Biochemist: The target is the core-binding domain of the tyrosine recombinase XerS from Lactococcus lactis subsp. cremoris: VMPPYVLEYYQSKLTIPYSLNTLYEYLKEYERFFSWLVDSGVADVDKITDVSLSVLENLTKRDLESFILYLRERPRLNTHSTRYGVSQTTINRTLSALSSLYKYLT

The starting nanobody, numbered sequentially, is: EVQLVESGGGLVQPGGSLTLSCAASGSISDFSIIAWYRQAPGKKRELVAEIFSGGPTYYMDSVKGRFTISRDNAKNSVYLQMNSLRAEDTAVYYCAAIELKGFIIASEHWGQGTLVTVSS

A model of the two together, with the target as the first chain:
Amino acid sequence: VMPPYVLEYYQSKLTIPYSLNTLYEYLKEYERFFSWLVDSGVADVDKITDVSLSVLENLTKRDLESFILYLRERPRLNTHSTRYGVSQTTINRTLSALSSLYKYLT
Amino acid sequence: EVQLVESGGGLVQPGGSLTLSCAASGSISDFSIIAWYRQAPGKKRELVAEIFSGGPTYYMDSVKGRFTISRDNAKNSVYLQMNSLRAEDTAVYYCAAIELKGFIIASEHWGQGTLVTVSS
Repeated sequence: VMPPYVLEYYQSKLTIPYSLNTLYEYLKEYERFFSWLVDSGVADVDKITDVSLSVLENLTKRDLESFILYLRERPRLNTHSTRYGVSQTTINRTLSALSSLYKYLT
Repeated sequence: EVQLVESGGGLVQPGGSLTLSCAASGSISDFSIIAWYRQAPGKKRELVAEIFSGGPTYYMDSVKGRFTISRDNAKNSVYLQMNSLRAEDTAVYYCAAIELKGFIIASEHWGQGTLVTVSS
């Protein structure tokens, strides 16, 4: 369901003492990020599995800022989510997950 | 190291206005995000407004239409214009600045806070 290099990353983390809850939460963050890459048009493909490494290499500062804004705005589309539920902790978790993936890929 | 100093807090009546300032000791042009947070007694710190280096802004729902964040890179300052103030806006307001390099938080700076009290 994810690009092959994300699966490779996941398998590499299974071989070290890594919390399964942390890895599960990171996979949820990756799904959100790759879905945004496709839905926003930053990745010019139809499926998240087709997002190439070059898309990740070529992300601009503006692309990253747009993604963070997207994360801030998501709870407002769900009338049952808390309007005040978007926190720095949520952003920090997303950034930690993506930083871990990028570190593995480089 | 950049230091952030907030000012402009004080006592104001409901319906009133205040402008908060966040003065940086150095350039703010490299920060990806500059934001105002607030913390009321007994509550968690919450994001109020933020401005991205590209220009977009975000506001929490309860302040939308009443508060405006802006930046002045030449003065190394960020402002929060607060209009139509309500009792629930009473809090210590904090300025924060984050520099991102890729997905890594390269630096994170917080001011000491400025108290805003909205009371009749």

Structural biologist: Every structure and outcome here is a computational prediction, unconfirmed by experiment.

Biochemist: What does Thr57→Ile + Phe103→Asp do to the nanobody?

Structural biologist: It ranks lower. Phe103 in CDR3 normally sits among target Phe33, Leu59, Leu64, Leu98, Ser99 and Tyr102, while Thr57 in CDR2 only grazes target Leu69. A carboxylate probably suits that largely hydrophobic pocket poorly, but the mutant has no reliable pose to inspect.

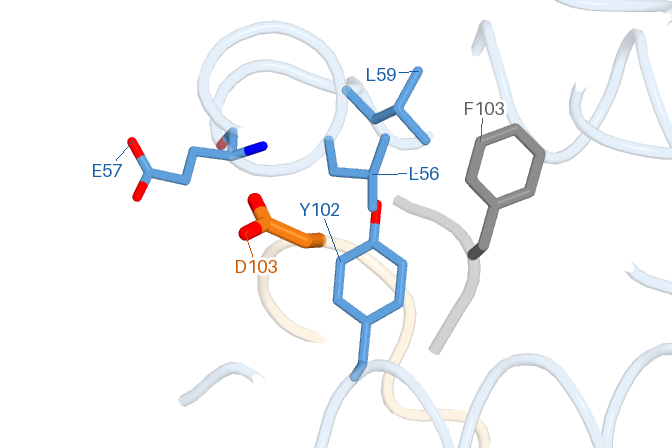
Phe103→Asp near target Leu59 and Tyr102, with the old binder overlaid on the new pose, the old side chain gray, the new orange and target residues blue. Each close-up shows one of several predicted models, with close polar atoms joined by dashes; the discussion ignores those that don't recur across predictions.

Biochemist: And Phe52→Met + Ile98→Gly + Gly102→Trp?

Structural biologist: Predicted binding is greatly reduced, and the placement becomes uncertain. Phe52 in CDR2 lies against target Glu65, Ile68 and Leu69, whereas the two CDR3 residues hardly reach the target. Losing the ring is a plausible cause, though the swaps aren't separated.

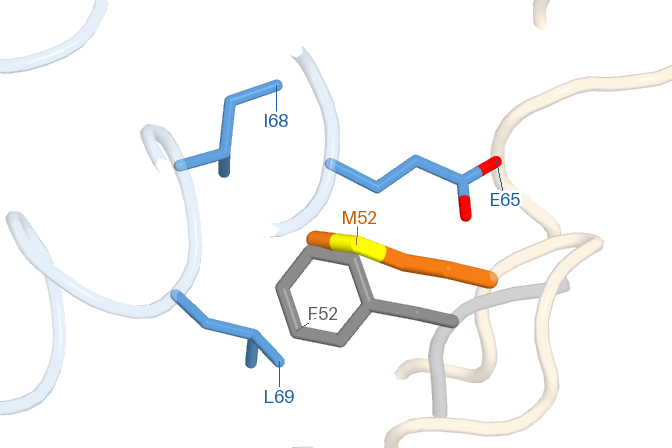
Phe52→Met beside target Glu65, Ile68 and Leu69.

Biochemist: What about Ser53→Lys alone?

Structural biologist: That ranks far lower, with no dependable pose. This CDR2 serine hydrogen-bonds to target Arg62 and Glu65. Lysine may be too long to replace it, and brings positive charge toward target Lys61 and Arg62.

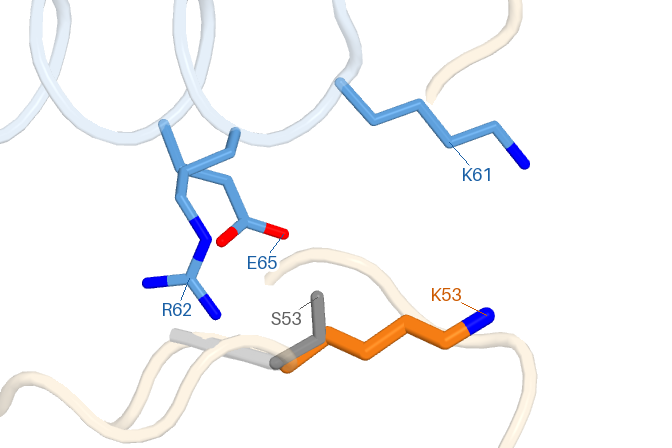
Ser53→Lys with target Lys61, Arg62 and Glu65.

Biochemist: How does Glu50→Trp + Gly54→Asp fare?

Structural biologist: It ranks much lower and cannot be placed confidently. Both swaps are in CDR2. Tryptophan cannot keep Glu50's salt bridge to target Arg72, and aspartate adds negative charge where Gly54's backbone bonds to target Glu65. Either could hurt.

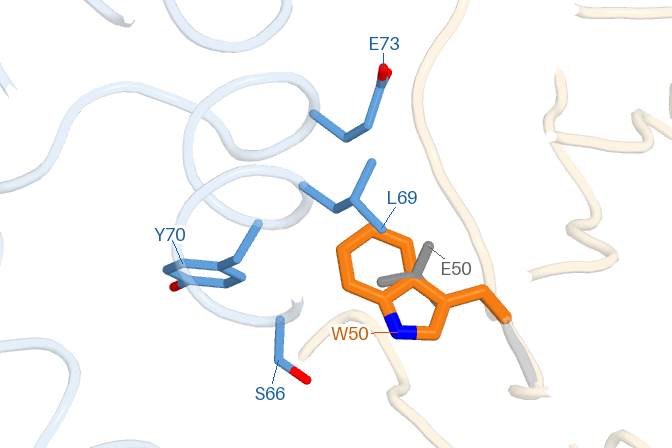
Glu50→Trp near target Leu69, Tyr70 and Glu73, with the old binder overlaid on the new pose.

Biochemist: And Ile104→Asp?

Structural biologist: Predicted binding is improved, so this becomes the parent sequence for further swaps. The CDR3 isoleucine only brushes target Ser99, while aspartate hydrogen-bonds to it, apparently a better match for a hydroxyl. Neighbouring Phe103 also gains contact with target Leu95.

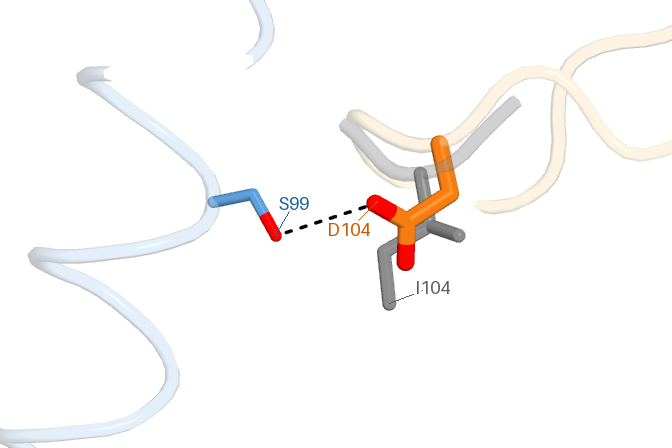
Ile104→Asp beside target Ser99.

Biochemist: What happens with Phe31→Tyr + Gly102→Leu + Ala106→Thr?

Structural biologist: The mutant ranks lower. Its Leu102 reaches target Leu59 and Thr60, Tyr31 in CDR1 skims target Lys61, and position 106 in CDR3 still has no steady partner. Other contacts appear too, but the nanobody loses packing between Ile33 and target Ile68, along with hydrogen bonds from Tyr37 to target Gln88 and from Gly54 to target Glu65. Those losses may outweigh the gains.

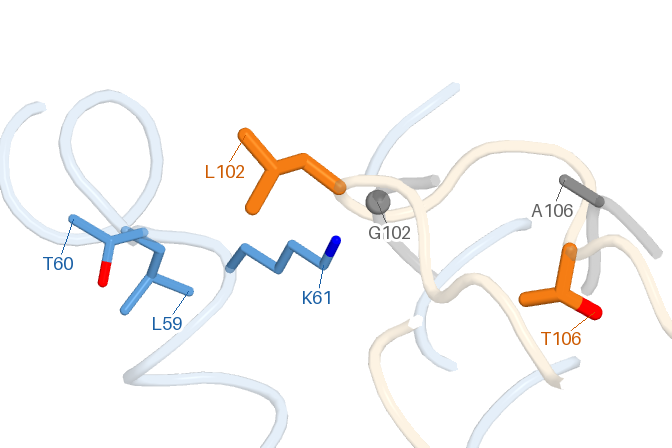
Gly102→Leu + Ala106→Thr with target Leu59, Thr60 and Lys61.

Biochemist: And Ser32→Asn + Leu100→Ile + Ala106→Thr?

Structural biologist: It ranks slightly higher, and all three swaps enter the parent sequence. In CDR1, Ser32 rests against target Glu65; the longer asparagine adds a hydrogen bond to it and reaches target Lys61. That may be the gain, since Ile100 in CDR3 meets target Leu64 just as leucine does, and Thr106 makes no lasting contact.

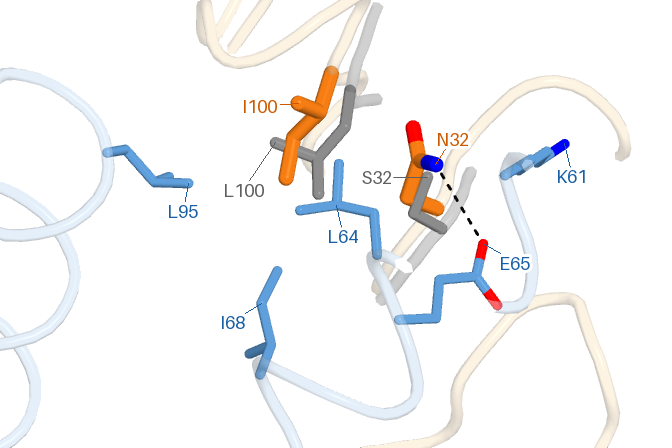
Ser32→Asn + Leu100→Ile with target Lys61, Leu64 and Glu65.

Biochemist: What of Asn32→Arg + Phe52→Tyr?

Structural biologist: Predicted binding is sharply reduced, leaving no trustworthy pose. Arginine replaces the amide bonded to target Glu65 with a positive charge near target Lys61. Tyrosine adds a hydroxyl to the ring lying on target Ile68 and Leu69. Either might disturb the fit.

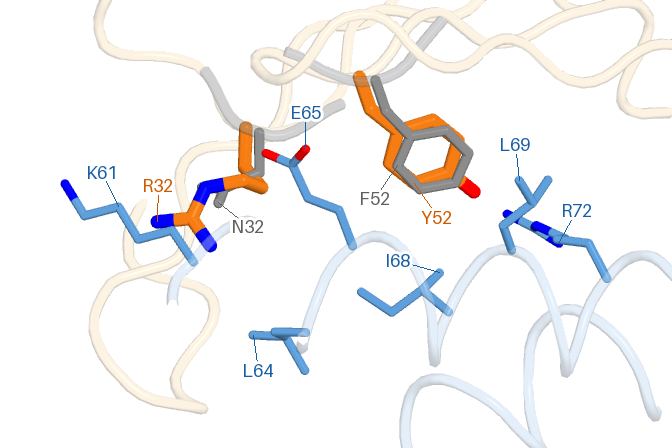
Asn32→Arg + Phe52→Tyr with target Lys61, Glu65, Ile68 and Leu69.

Biochemist: How about Asn32→Gln + Gly102→Ile + Phe103→Asn?

Structural biologist: This ranks far lower, and the pose shifts. The nanobody's Asn103 only skirts the pocket that phenylalanine fills, and Gln32 lacks the hydrogen bond to target Glu65. Its Ile102 meets target Thr60 and Tyr102, and its framework finds target Arg76, but these seem poor compensation.

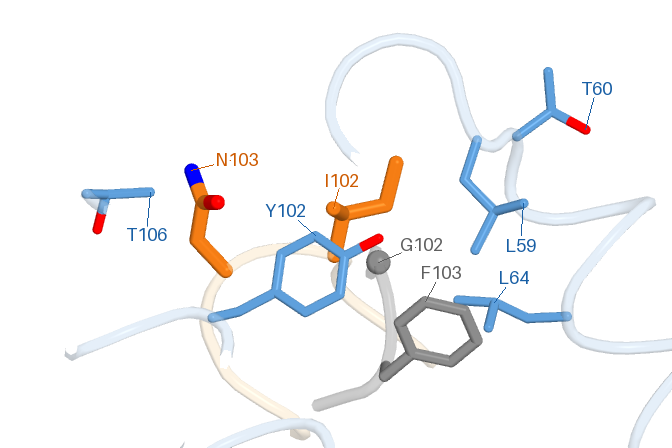
Gly102→Ile + Phe103→Asn near target Thr60, Leu64 and Tyr102, with the old binder overlaid on the new pose.

Biochemist: And Gly54→Ser + Pro56→Ser + Asp104→Glu?

Structural biologist: Predicted binding is essentially unchanged, so the parent sequence stays. In CDR2, Ser54 keeps the backbone bond to target Glu65, and Ser56, like proline, only grazes target Leu69. The longer Glu104 trades the hydrogen bond to target Ser99 for a salt bridge with target Lys103, perhaps an even exchange.

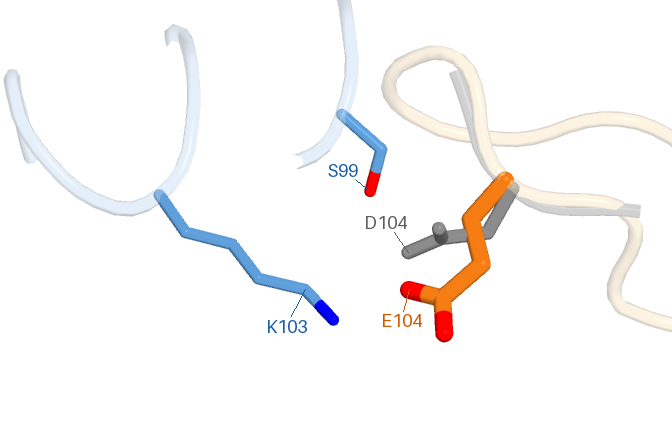
Asp104→Glu with target Ser99 and Lys103.

Biochemist: What does Glu50→Asp do?

Structural biologist: It ranks lower. Both acids lie against target Arg72 and form a salt bridge with it, and the mutant even gains hydrogen bonds elsewhere. The contacts don't explain this drop.

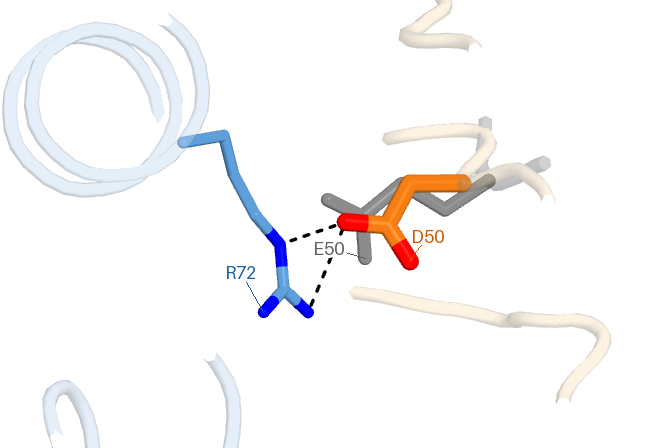
Glu50→Asp beside target Arg72.

Biochemist: And Ser53→Glu?

Structural biologist: Predicted binding is reduced. Glutamate forms salt bridges with target Lys61 and Arg62, but replaces serine's hydrogen bonds to target Glu65 with a nearby like charge. The nanobody's Asn32 also loses its hold on that residue. Together with the lysine result, this suggests that a small hydrogen-bond donor fits here better than either charge.

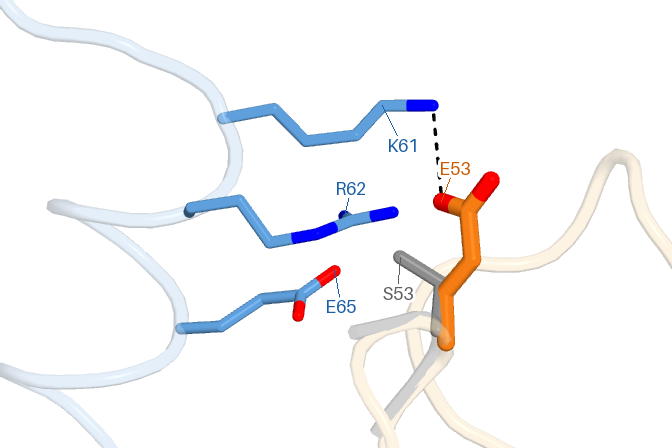
Ser53→Glu with target Lys61, Arg62 and Glu65.

Biochemist: Where does Thr57→Met + Tyr58→Lys + Phe103→Asn land?

Structural biologist: Far below the parent sequence, with no convincing pose. Thr57 has little contact to lose, but Tyr58 in CDR2 leans on target Arg72 and Glu73, and Phe103 fills the hydrophobic pocket. Removing both rings probably weakens two separate patches.

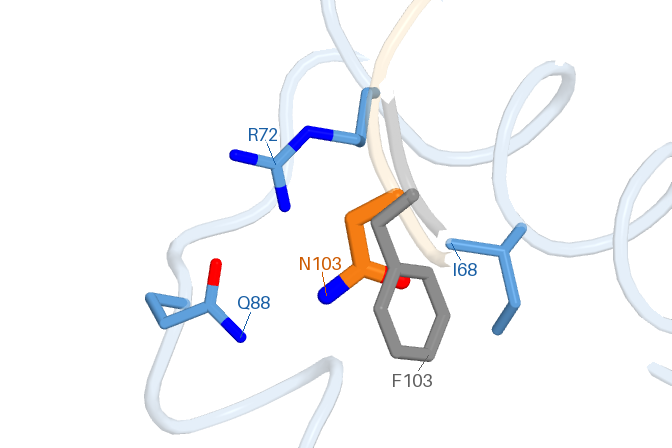
Phe103→Asn near target Ile68, Arg72 and Gln88, with the old binder overlaid on the new pose.

Biochemist: What about Asn32→Ser + Gly102→Phe + Asp104→Ile?

Structural biologist: It ranks lower. The two reversions remove hydrogen bonds to target Glu65 and Ser99, and the nanobody's Phe102 hardly reaches that serine. This fits the earlier gains with Asn32 and Asp104, although the new ring could share the blame.

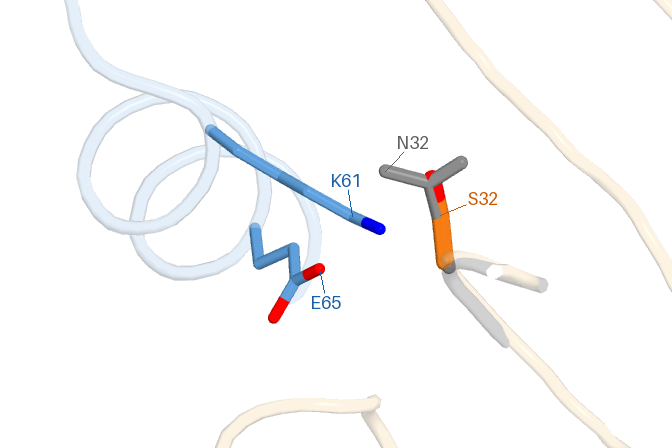
Asn32→Ser with target Lys61 and Glu65.

Biochemist: And Asn32→His + Phe52→Leu + Ser53→His?

Structural biologist: Predicted binding is greatly reduced, and the pose is unreliable. All three parent residues contact target Glu65. Two histidines may crowd that spot, while leucine lacks phenylalanine's broad, flat face.

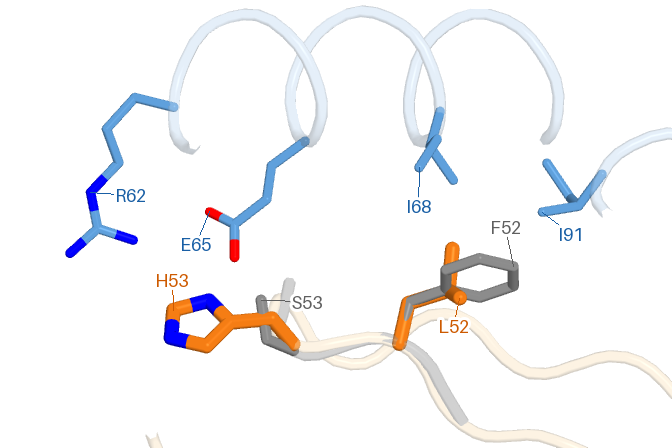
Phe52→Leu + Ser53→His near target Arg62, Glu65 and Ile68, with the old binder overlaid on the new pose.

Biochemist: How does Phe52→Ala do by itself?

Structural biologist: It ranks far lower, with no credible placement. A methyl group presumably cannot cover target Glu65, Ile68 and Leu69 as the ring does. This single swap isolates the importance of Phe52, which the combinations only suggest.

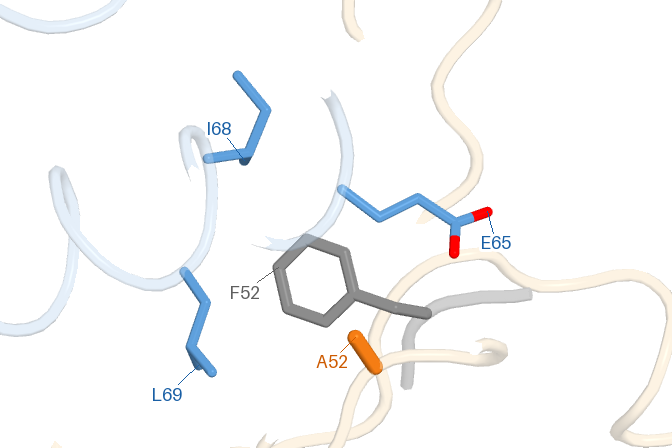
Phe52→Ala beside target Glu65, Ile68 and Leu69.

Biochemist: And Pro56→Gly + Gly102→Arg?

Structural biologist: This ranks higher and becomes the parent sequence. Position 56 still only brushes target Leu69. The nanobody's Arg102 lies against target Tyr102, whereas glycine merely grazes target Leu64. Its Phe103 gains contact with target Phe67 and Leu95, and its Ser29 makes a backbone hydrogen bond to target Lys61, though Asp104 loses its bond to target Ser99. Fuller CDR3 packing may explain the gain, but neither swap is tested alone.

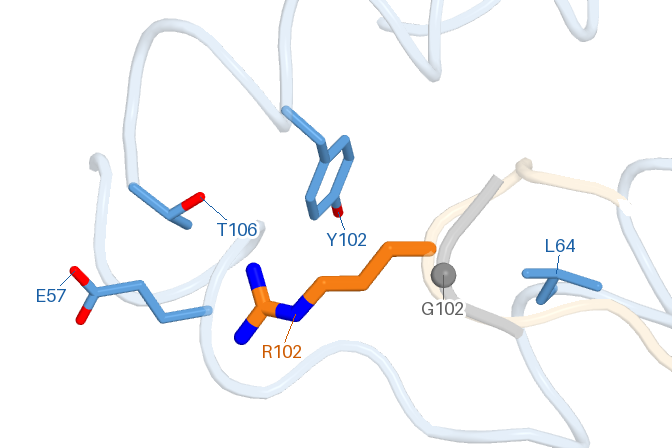
Gly102→Arg with target Glu57, Leu64, Tyr102 and Thr106.

Biochemist: Which design ranks highest overall?

Structural biologist: That one, carrying Ser32→Asn + Pro56→Gly + Leu100→Ile + Gly102→Arg + Ile104→Asp + Ala106→Thr. It ranks far above the start, with moderate confidence in its predicted interface.

Its sequence is: EVQLVESGGGLVQPGGSLTLSCAASGSISDFNIIAWYRQAPGKKRELVAEIFSGGGTYYMDSVKGRFTISRDNAKNSVYLQMNSLRAEDTAVYYCAAIEIKRFDITSEHWGQGTLVTVSS

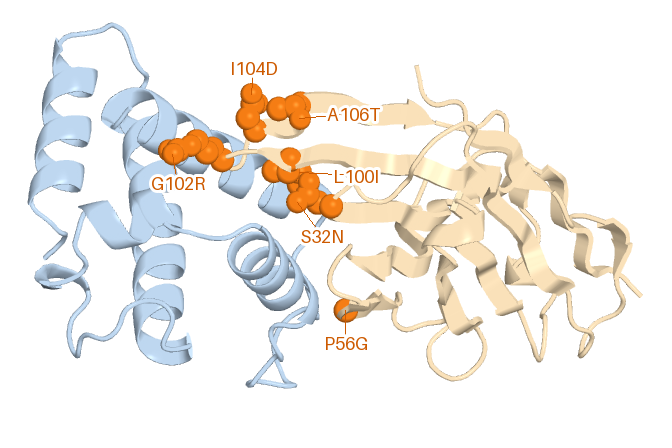
The final complex, with the target pale blue, the nanobody pale orange and side chains that differ from the start as orange spheres.

Biochemist: So what does this target want from a binder?

Structural biologist: The predictions favor two aromatic anchors: Phe52 against target Glu65, Ile68 and Leu69, and Phe103 in the pocket around target Phe33, Leu64 and Leu98, though Phe103 is only ever replaced alongside other swaps. Aliphatic Ile100 and Ile105 flank it, covering target Leu64 and Leu95.

They also favor compact, neutral hydrogen-bond donors around target Glu65, supplied by Asn32, Ser53 and the backbone of Gly54. Target Arg72 is met by Glu50's charge and by packing from Tyr58 and framework Leu47. At nanobody position 104, aspartate is preferred to isoleucine, and arginine at 102 may help.

The things to avoid are stripping either aromatic anchor, putting a long charged side chain at nanobody position 53, and shortening Glu50. New contacts elsewhere tend not to pay in these predictions when they cost hydrogen bonds to target Glu65.